Designing a minibinder against TsaE

A surface that mixes charged side chains with exposed hydrophobic ones poses a chemical problem: a binder must cover the nonpolar groups without leaving charges cut off from both water and a partner. The site considered here is such a surface, on the tRNA threonylcarbamoyladenosine biosynthesis protein TsaE from Chloroflexota.

Target sequence: MSEISLTYLSRSPAQTEQIGARLGALLQTGDVLCLIGDLGAGKTAFARGVAAGWGSTTPVTSPTFVLIHEHQRVTDTTRLQHLDAYRLERLEDAVMLGLEDIFAGANVVIIEWADRIAPLLPEDRLWIEFAHVPEDDQARQLILSAYGQRSTALLKALKEALHL

Starting minibinder, 81 residues: MSPMERKYRRIAERYLRRFQRFAEEMGRRHRRGEASTEEVERLFREYQAGLSLMDPTNLDKGYVRRVKERAQRTIDRVRRQ

Folding the sequences together gives this model.
Amino acid sequence: MSEISLTYLSRSPAQTEQIGARLGALLQTGDVLCLIGDLGAGKTAFARGVAAGWGSTTPVTSPTFVLIHEHQRVTDTTRLQHLDAYRLERLEDAVMLGLEDIFAGANVVIIEWADRIAPLLPEDRLWIEFAHVPEDDQARQLILSAYGQRSTALLKALKEALHL
Amino acid sequence: MSPMERKYRRIAERYLRRFQRFAEEMGRRHRRGEASTEEVERLFREYQAGLSLMDPTNLDKGYVRRVKERAQRTIDRVRRQ
Repeated sequence: MSEISLTYLSRSPAQTEQIGARLGALLQTGDVLCLIGDLGAGKTAFARGVAAGWGSTTPVTSPTFVLIHEHQRVTDTTRLQHLDAYRLERLEDAVMLGLEDIFAGANVVIIEWADRIAPLLPEDRLWIEFAHVPEDDQARQLILSAYGQRSTALLKALKEALHL
Repeated sequence: MSPMERKYRRIAERYLRRFQRFAEEMGRRHRRGEASTEEVERLFREYQAGLSLMDPTNLDKGYVRRVKERAQRTIDRVRRQ
């Protein structure tokens, strides 16, 4: 399974965005972030943080029928591809989006509801589970599990950045 | 075979190969006391859940059955160890 994991308690939506931003600053081409958790568990706040920390500028508006939001940054030609798989009813829908080509390209990929497309995910990925904390509606527990050599290095770098 | 079915078979084979590799490694860790029985069983459950997403709508029913049988043989082998 994963070689390492990190459990992080976020006490607010702002902290969820902040850990996202710390991770975003460490991303490299080919990295894949998989976000799993119920509605309202913090996935979108985290994804916004990641895009900000990665250096996203105001994105160019894409044609309207894609489920993937593409982000650009000024420093290179790498793209951040943000997919929300919540509305995908079948694995075929993800295949028709060309997701395998996106994984192979010069992209960073962040996927909400990634478990819905598990057979398409690359082996090297960071798996991030979001959960509500009982009796604290502001808090979220994040469990980050690294799969593969690059994602393990990425998670170790995040732990160091957070002084954990 | 349609182009779409060929693509789905490629995805299924890659997913099965990944599972078999991880299951064998987890089985070795379990025998060494470095992984719990629950960790091994969680891997099996996660793979089986992902396999169910390969609905046979776009795949031959005989092929889907054979993939599931291959995965089950790996599960059974690791459990016996």

All structures and outcomes here are computed, with a model's judgment of the interface standing in for measurement. Each candidate is made from and compared with the parent sequence, the best design so far. Residues belong to the binder unless marked as the target's.

1. R14Q, in helix 1, leaves predicted binding about the same. Neither version has a reliable placement on the target, so contacts cannot show what removing this charge does. The starting design remains the parent sequence.

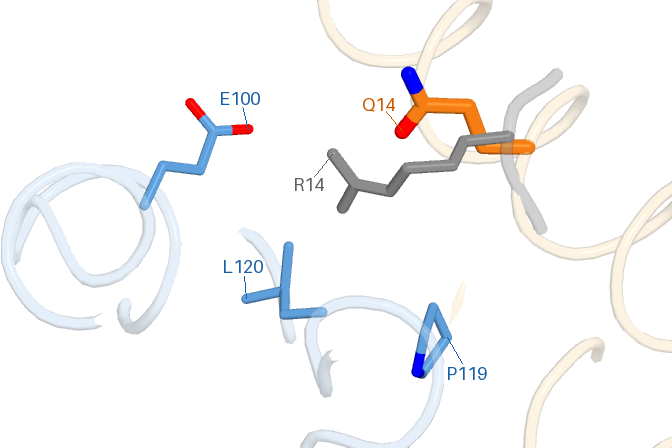
R14Q near target E100, P119 and L120, with the old side chain in gray, the new one in orange and target residues in blue. These views use one predicted model apiece and draw its polar contacts as dashes; the description keeps to bonds found in a majority of the models.

2. Y8L, R42K and N58D together are predicted to strengthen binding greatly. The binder now takes a defined position: L8 in helix 1 rests against target E92, and K42 in helix 2 forms a salt bridge with target E129. D58, in a loop, makes no lasting contact. No single mutation can be credited, and all three enter the parent sequence.

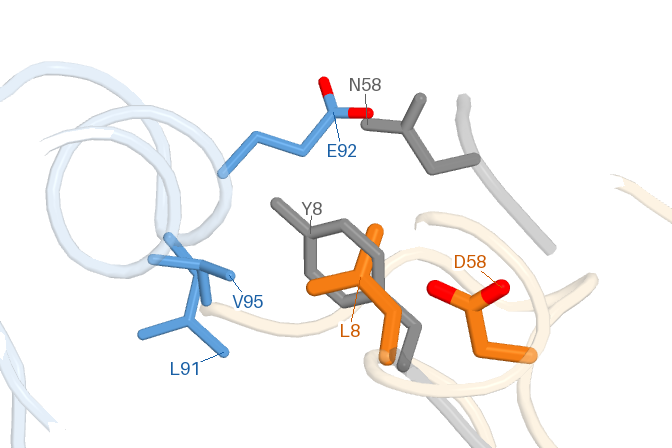
Y8L and N58D with target L91, E92 and V95.

3. L53E is predicted to weaken binding sharply and is dropped. The helix 2 leucine lies against target R116, whereas the glutamate version cannot be placed reliably. Although glutamate could in principle pair with arginine, this position probably needs nonpolar packing more than an opposite charge.

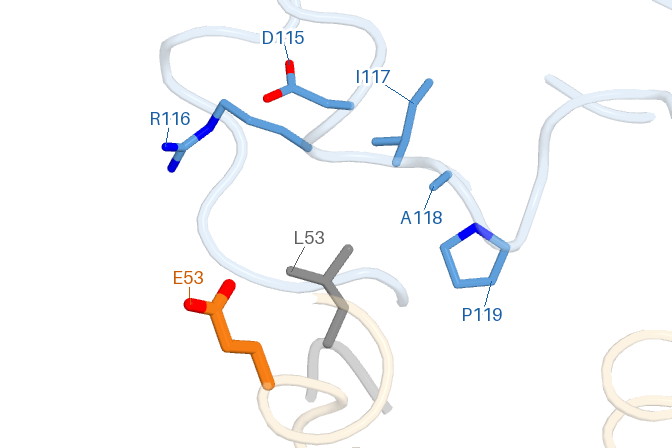
L53E overlaid on the parent's pose, beside target residues D115 to P119.

4. With R29W, predicted binding is much weaker, so arginine stays. R29 in helix 1 only brushes target M1, S2 and E3, and tryptophan keeps no steady contact. A new hydrogen bond from E46 to target Y147 does not compensate. The loss of such light contacts hardly explains so large an effect.

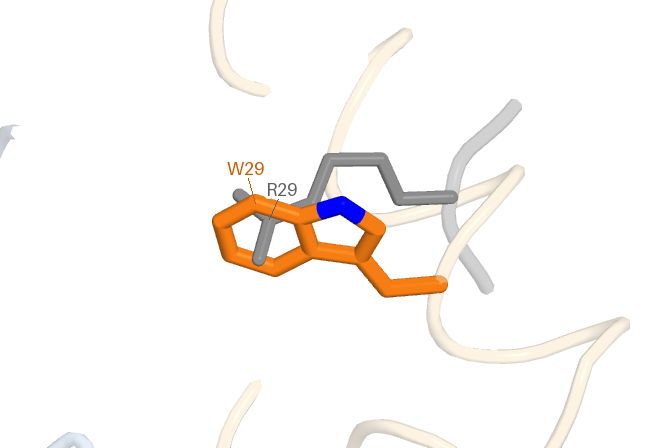
R29W, with the parent binder overlaid on the candidate's pose.

5. Y15I, also in helix 1, is predicted to weaken binding greatly and is not kept. Tyrosine lies against target P119, and with isoleucine the binder's position becomes uncertain. Aromatic rings often stack well on proline, and a shorter, branched side chain probably cannot supply that flat face.

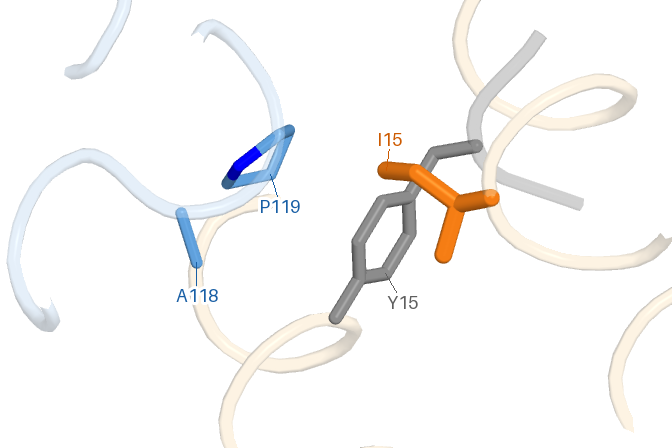
Y15I overlaid on the parent's pose, with target A118 and P119.

6. Combining K7N, R21K and E39M brings a large predicted weakening, and none is retained. In the parent's helix 1, K7 touches target V95 and pairs with target E100, while R21 pairs with target E123. E39 in helix 2 has no regular partner. The candidate has no dependable placement; disrupted salt bridges may contribute, but the mutations cannot be separated.

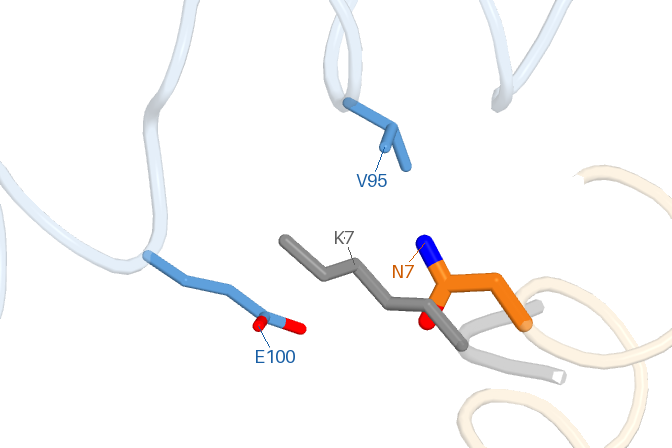
K7N with target V95 and E100.

7. L53Q, G62D and Q72N are predicted to weaken binding, so the parent sequence stands. Q53 still meets target R116 and adds a hydrogen bond to the backbone of target D115, while positions 62 and 72 in helix 3 stay out of steady contact. Elsewhere, R18 loses its salt bridge to target E123, and D58 approaches the like charge of target E92. The result fits a nonpolar preference at 53 without isolating it.

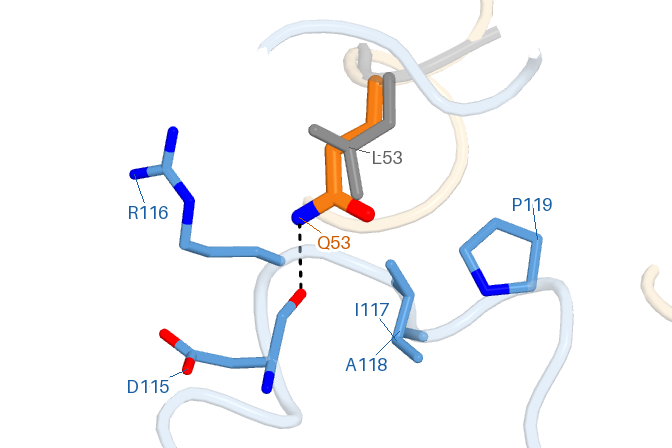
L53Q beside target residues D115 to P119.

8. A steep fall in predicted binding follows G50I, which is discarded. This helix 2 glycine just grazes target P119, and isoleucine leaves the binder without a clear position. Glycine likely leaves room for a close approach that a bulky side chain obstructs.

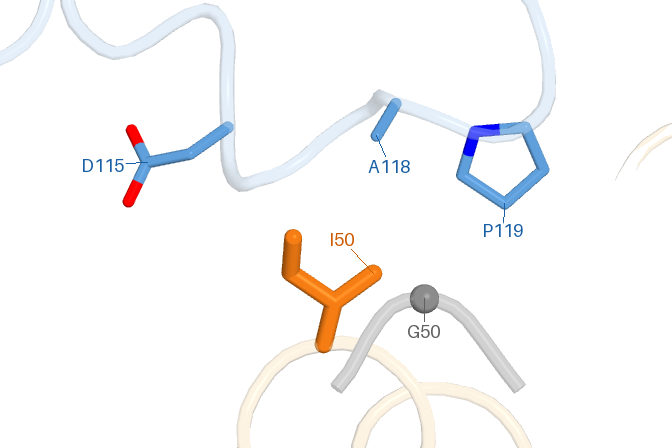
G50I with target D115, A118 and P119.

9. A23V makes no appreciable difference to predicted binding. Neither residue at this helix 1 position engages the target consistently, which may explain the tolerance. Alanine stays.

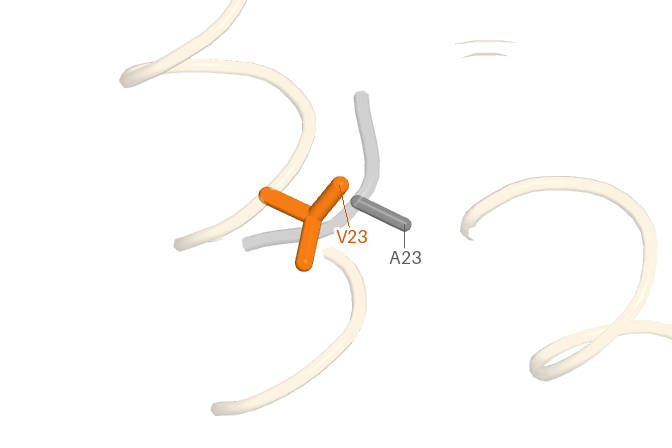
A23V, with no target residue near enough to draw.

10. R29Y is predicted to weaken binding substantially and is set aside. Arginine's light contacts with target M1, S2 and E3 shrink to a glancing touch on M1, and the binder shifts. Both aromatic replacements fare poorly, suggesting that arginine's charge or flexibility matters near the target's N terminus.

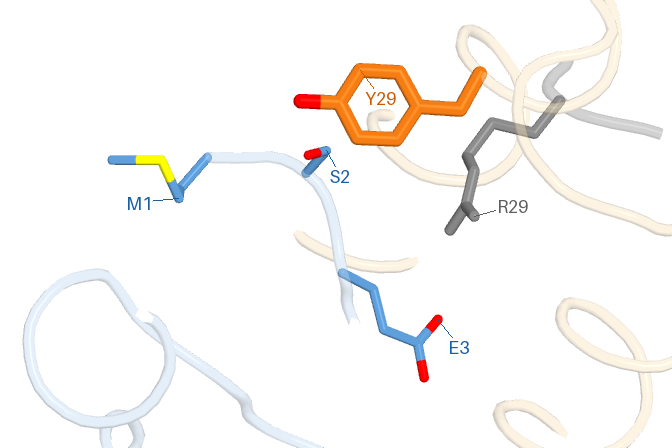
R29Y with target M1, S2 and E3.

11. For R18A, the prediction is far weaker binding, and the parent is retained. From helix 1, R18 donates a hydrogen bond to the backbone of target L121 and both packs and pairs with target E123. Alanine has neither the reach nor the polar groups for this, which plausibly explains why the binder loses its defined placement.

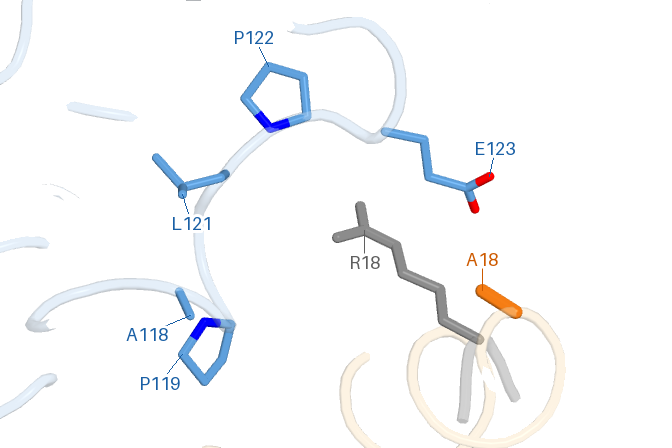
R18A overlaid on the parent's pose, near target L121, P122 and E123.

12. M54F is predicted to strengthen binding and joins the parent sequence. The helix 2 methionine contacts target P119, while phenylalanine reaches target L91 as well. The broad, rigid ring appears to fill the space between these nonpolar residues more completely.

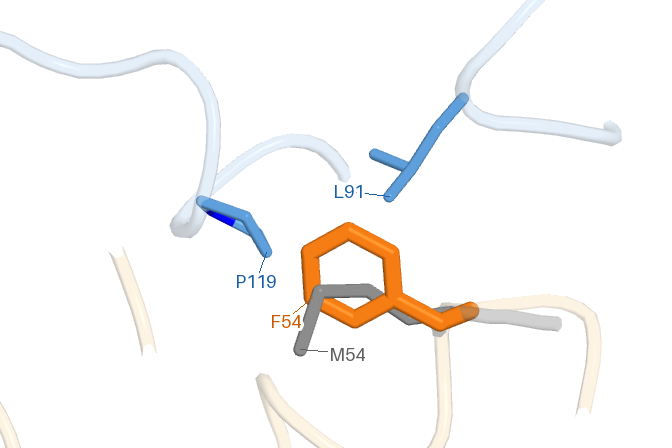
M54F with target L91 and P119.

13. P56K gives a large predicted strengthening and is carried forward. Proline, at the end of helix 2, has no stable contact, whereas K56 hydrogen bonds through its backbone to target R90. T57 also settles against target L91 and E92, and F22 against target Y147. Replacing proline frees the backbone and restores an amide hydrogen, so the gain may owe more to this than to lysine's charge.

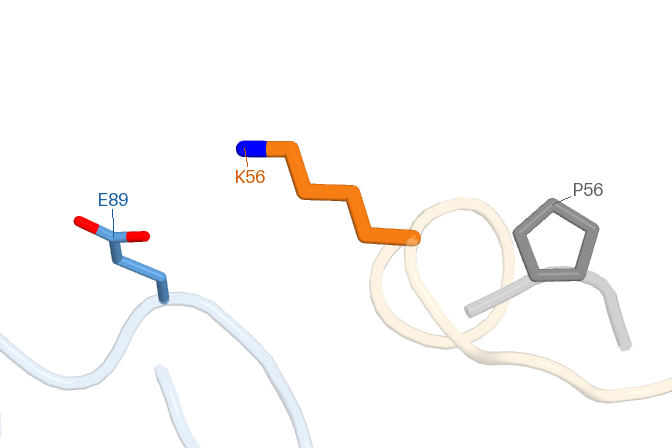
P56K near target E89, with the parent binder overlaid on the candidate's pose.

14. Y15I, F22L and M26W, all in helix 1, are predicted to weaken binding severely and are dropped. Position 15 keeps target P119 but loses target A118, and position 22 keeps target M1 but loses target E123 and Y147. Position 26 still touches target M1 and adds target E3. R14 loses its hydrogen bond to the backbone of target P119. New polar links, from R18 to target E123 and from E46 to target Y147, do not make up the difference. Given candidate 5, Y15I probably contributes.

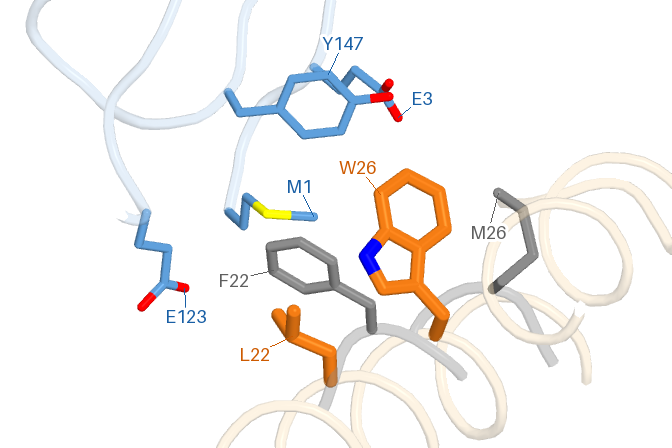
F22L and M26W with target M1, E3, E123 and Y147.

15. Predicted binding is essentially unchanged by K7Y. In the current parent, lysine rests on target V95; tyrosine keeps that contact and adds packing and a hydrogen bond with target E100. Extra contacts need not bring a net gain, perhaps because a positive charge near an acidic residue is given up here. Lysine stays.

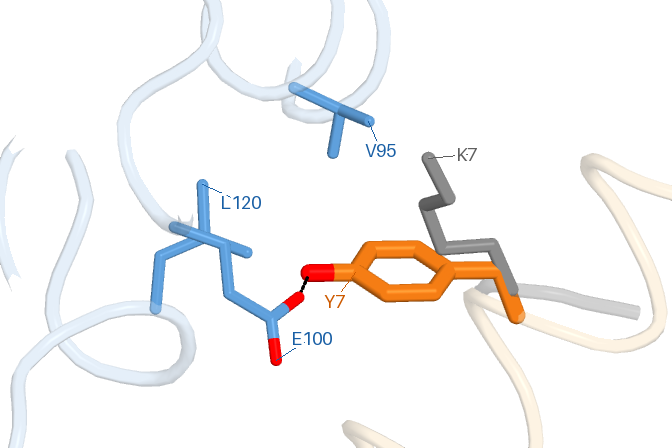
K7Y with target V95, E100 and L120.

16. Together, Y15A, F22I and M26F greatly weaken predicted binding, and none is adopted. Where tyrosine covers target A118 and P119, alanine scarcely reaches the proline. Position 22 again loses target E123 and Y147, position 26 still meets target M1, and R14 again loses its bond to the backbone of target P119. The pattern suggests that an aromatic ring at 26 cannot replace those at 15 and 22.

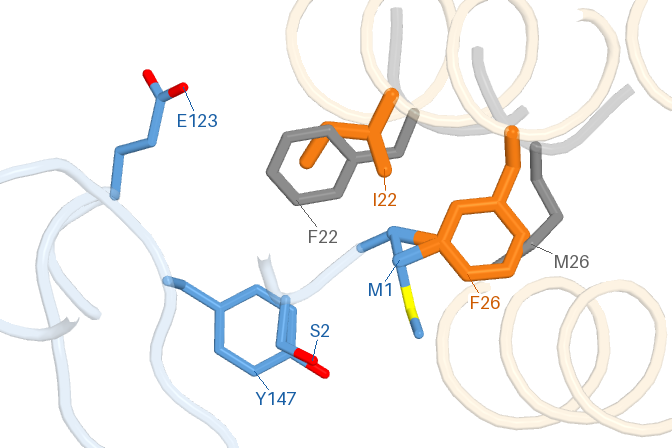
F22I and M26F with target M1, S2, E123 and Y147.

17. S52A is predicted to be roughly neutral for binding, and serine is kept. Neither side chain makes a persistent contact from this helix 2 position, so the hydroxyl seems unimportant to the interface.

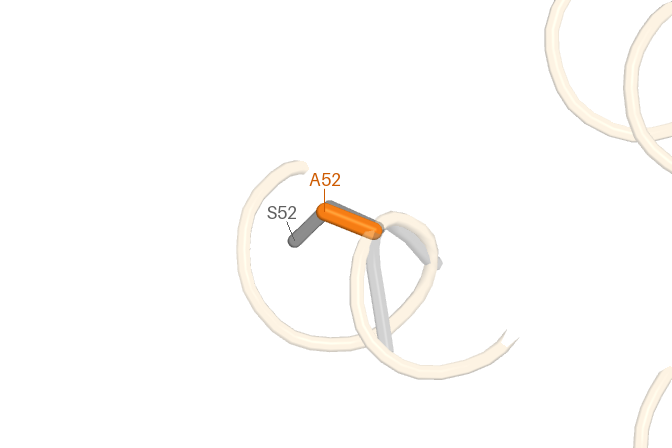
S52A, with no target residue within drawing range.

18. M4R, R21K and F54M are predicted to weaken binding by a wide margin, leaving the parent in place. M4 in helix 1 nestles against target E92, V95 and M96, but arginine only skims the last of these. K21 preserves the salt bridge to target E123. Positions 53 and 54 lose target L91, and T57 loses target E92. Undoing candidate 12 probably costs something, and the lost packing at position 4 may add to it.

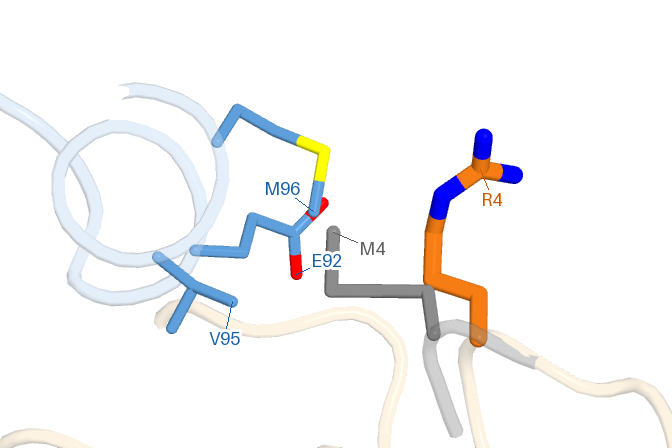
M4R with target E92, V95 and M96.

The best design overall is candidate 13, which carries Y8L, R42K, M54F, P56K and N58D. Its interface is modelled with confidence, and it is predicted to bind far more strongly than the start.

Final sequence: MSPMERKLRRIAERYLRRFQRFAEEMGRRHRRGEASTEEVEKLFREYQAGLSLFDKTDLDKGYVRRVKERAQRTIDRVRRQ

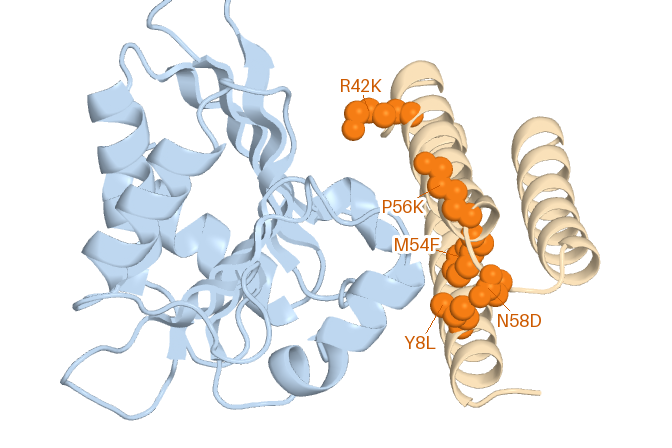
The final complex, with the target in pale blue, the binder in pale orange and side chains that differ from the start as orange spheres.

The predictions favor a hydrophobic center around target P119 and L91, with aromatic rings at binder positions 15 and 54, leucine at 53 and glycine leaving room at 50. I11 also meets target P119 and L120. M4 and L8 extend the packing toward target E92, and F22 toward target Y147, although mutations at these three positions are tested only in combinations. At 56, the predictions prefer a backbone able to hydrogen bond to target R90.

Around this center, the favored design places long, positively charged side chains. The clearest support is for R18, at target L121 and E123, and for R29, near target M1. R14, R21 and K42 pair with target E100, E123 and E129, respectively, though their separate contributions are unresolved. The predictions argue against bulk at 50, an acidic residue at 53, proline at 56, aromatic rings at 29, and removing either the ring at 15 or the long side chain at 18.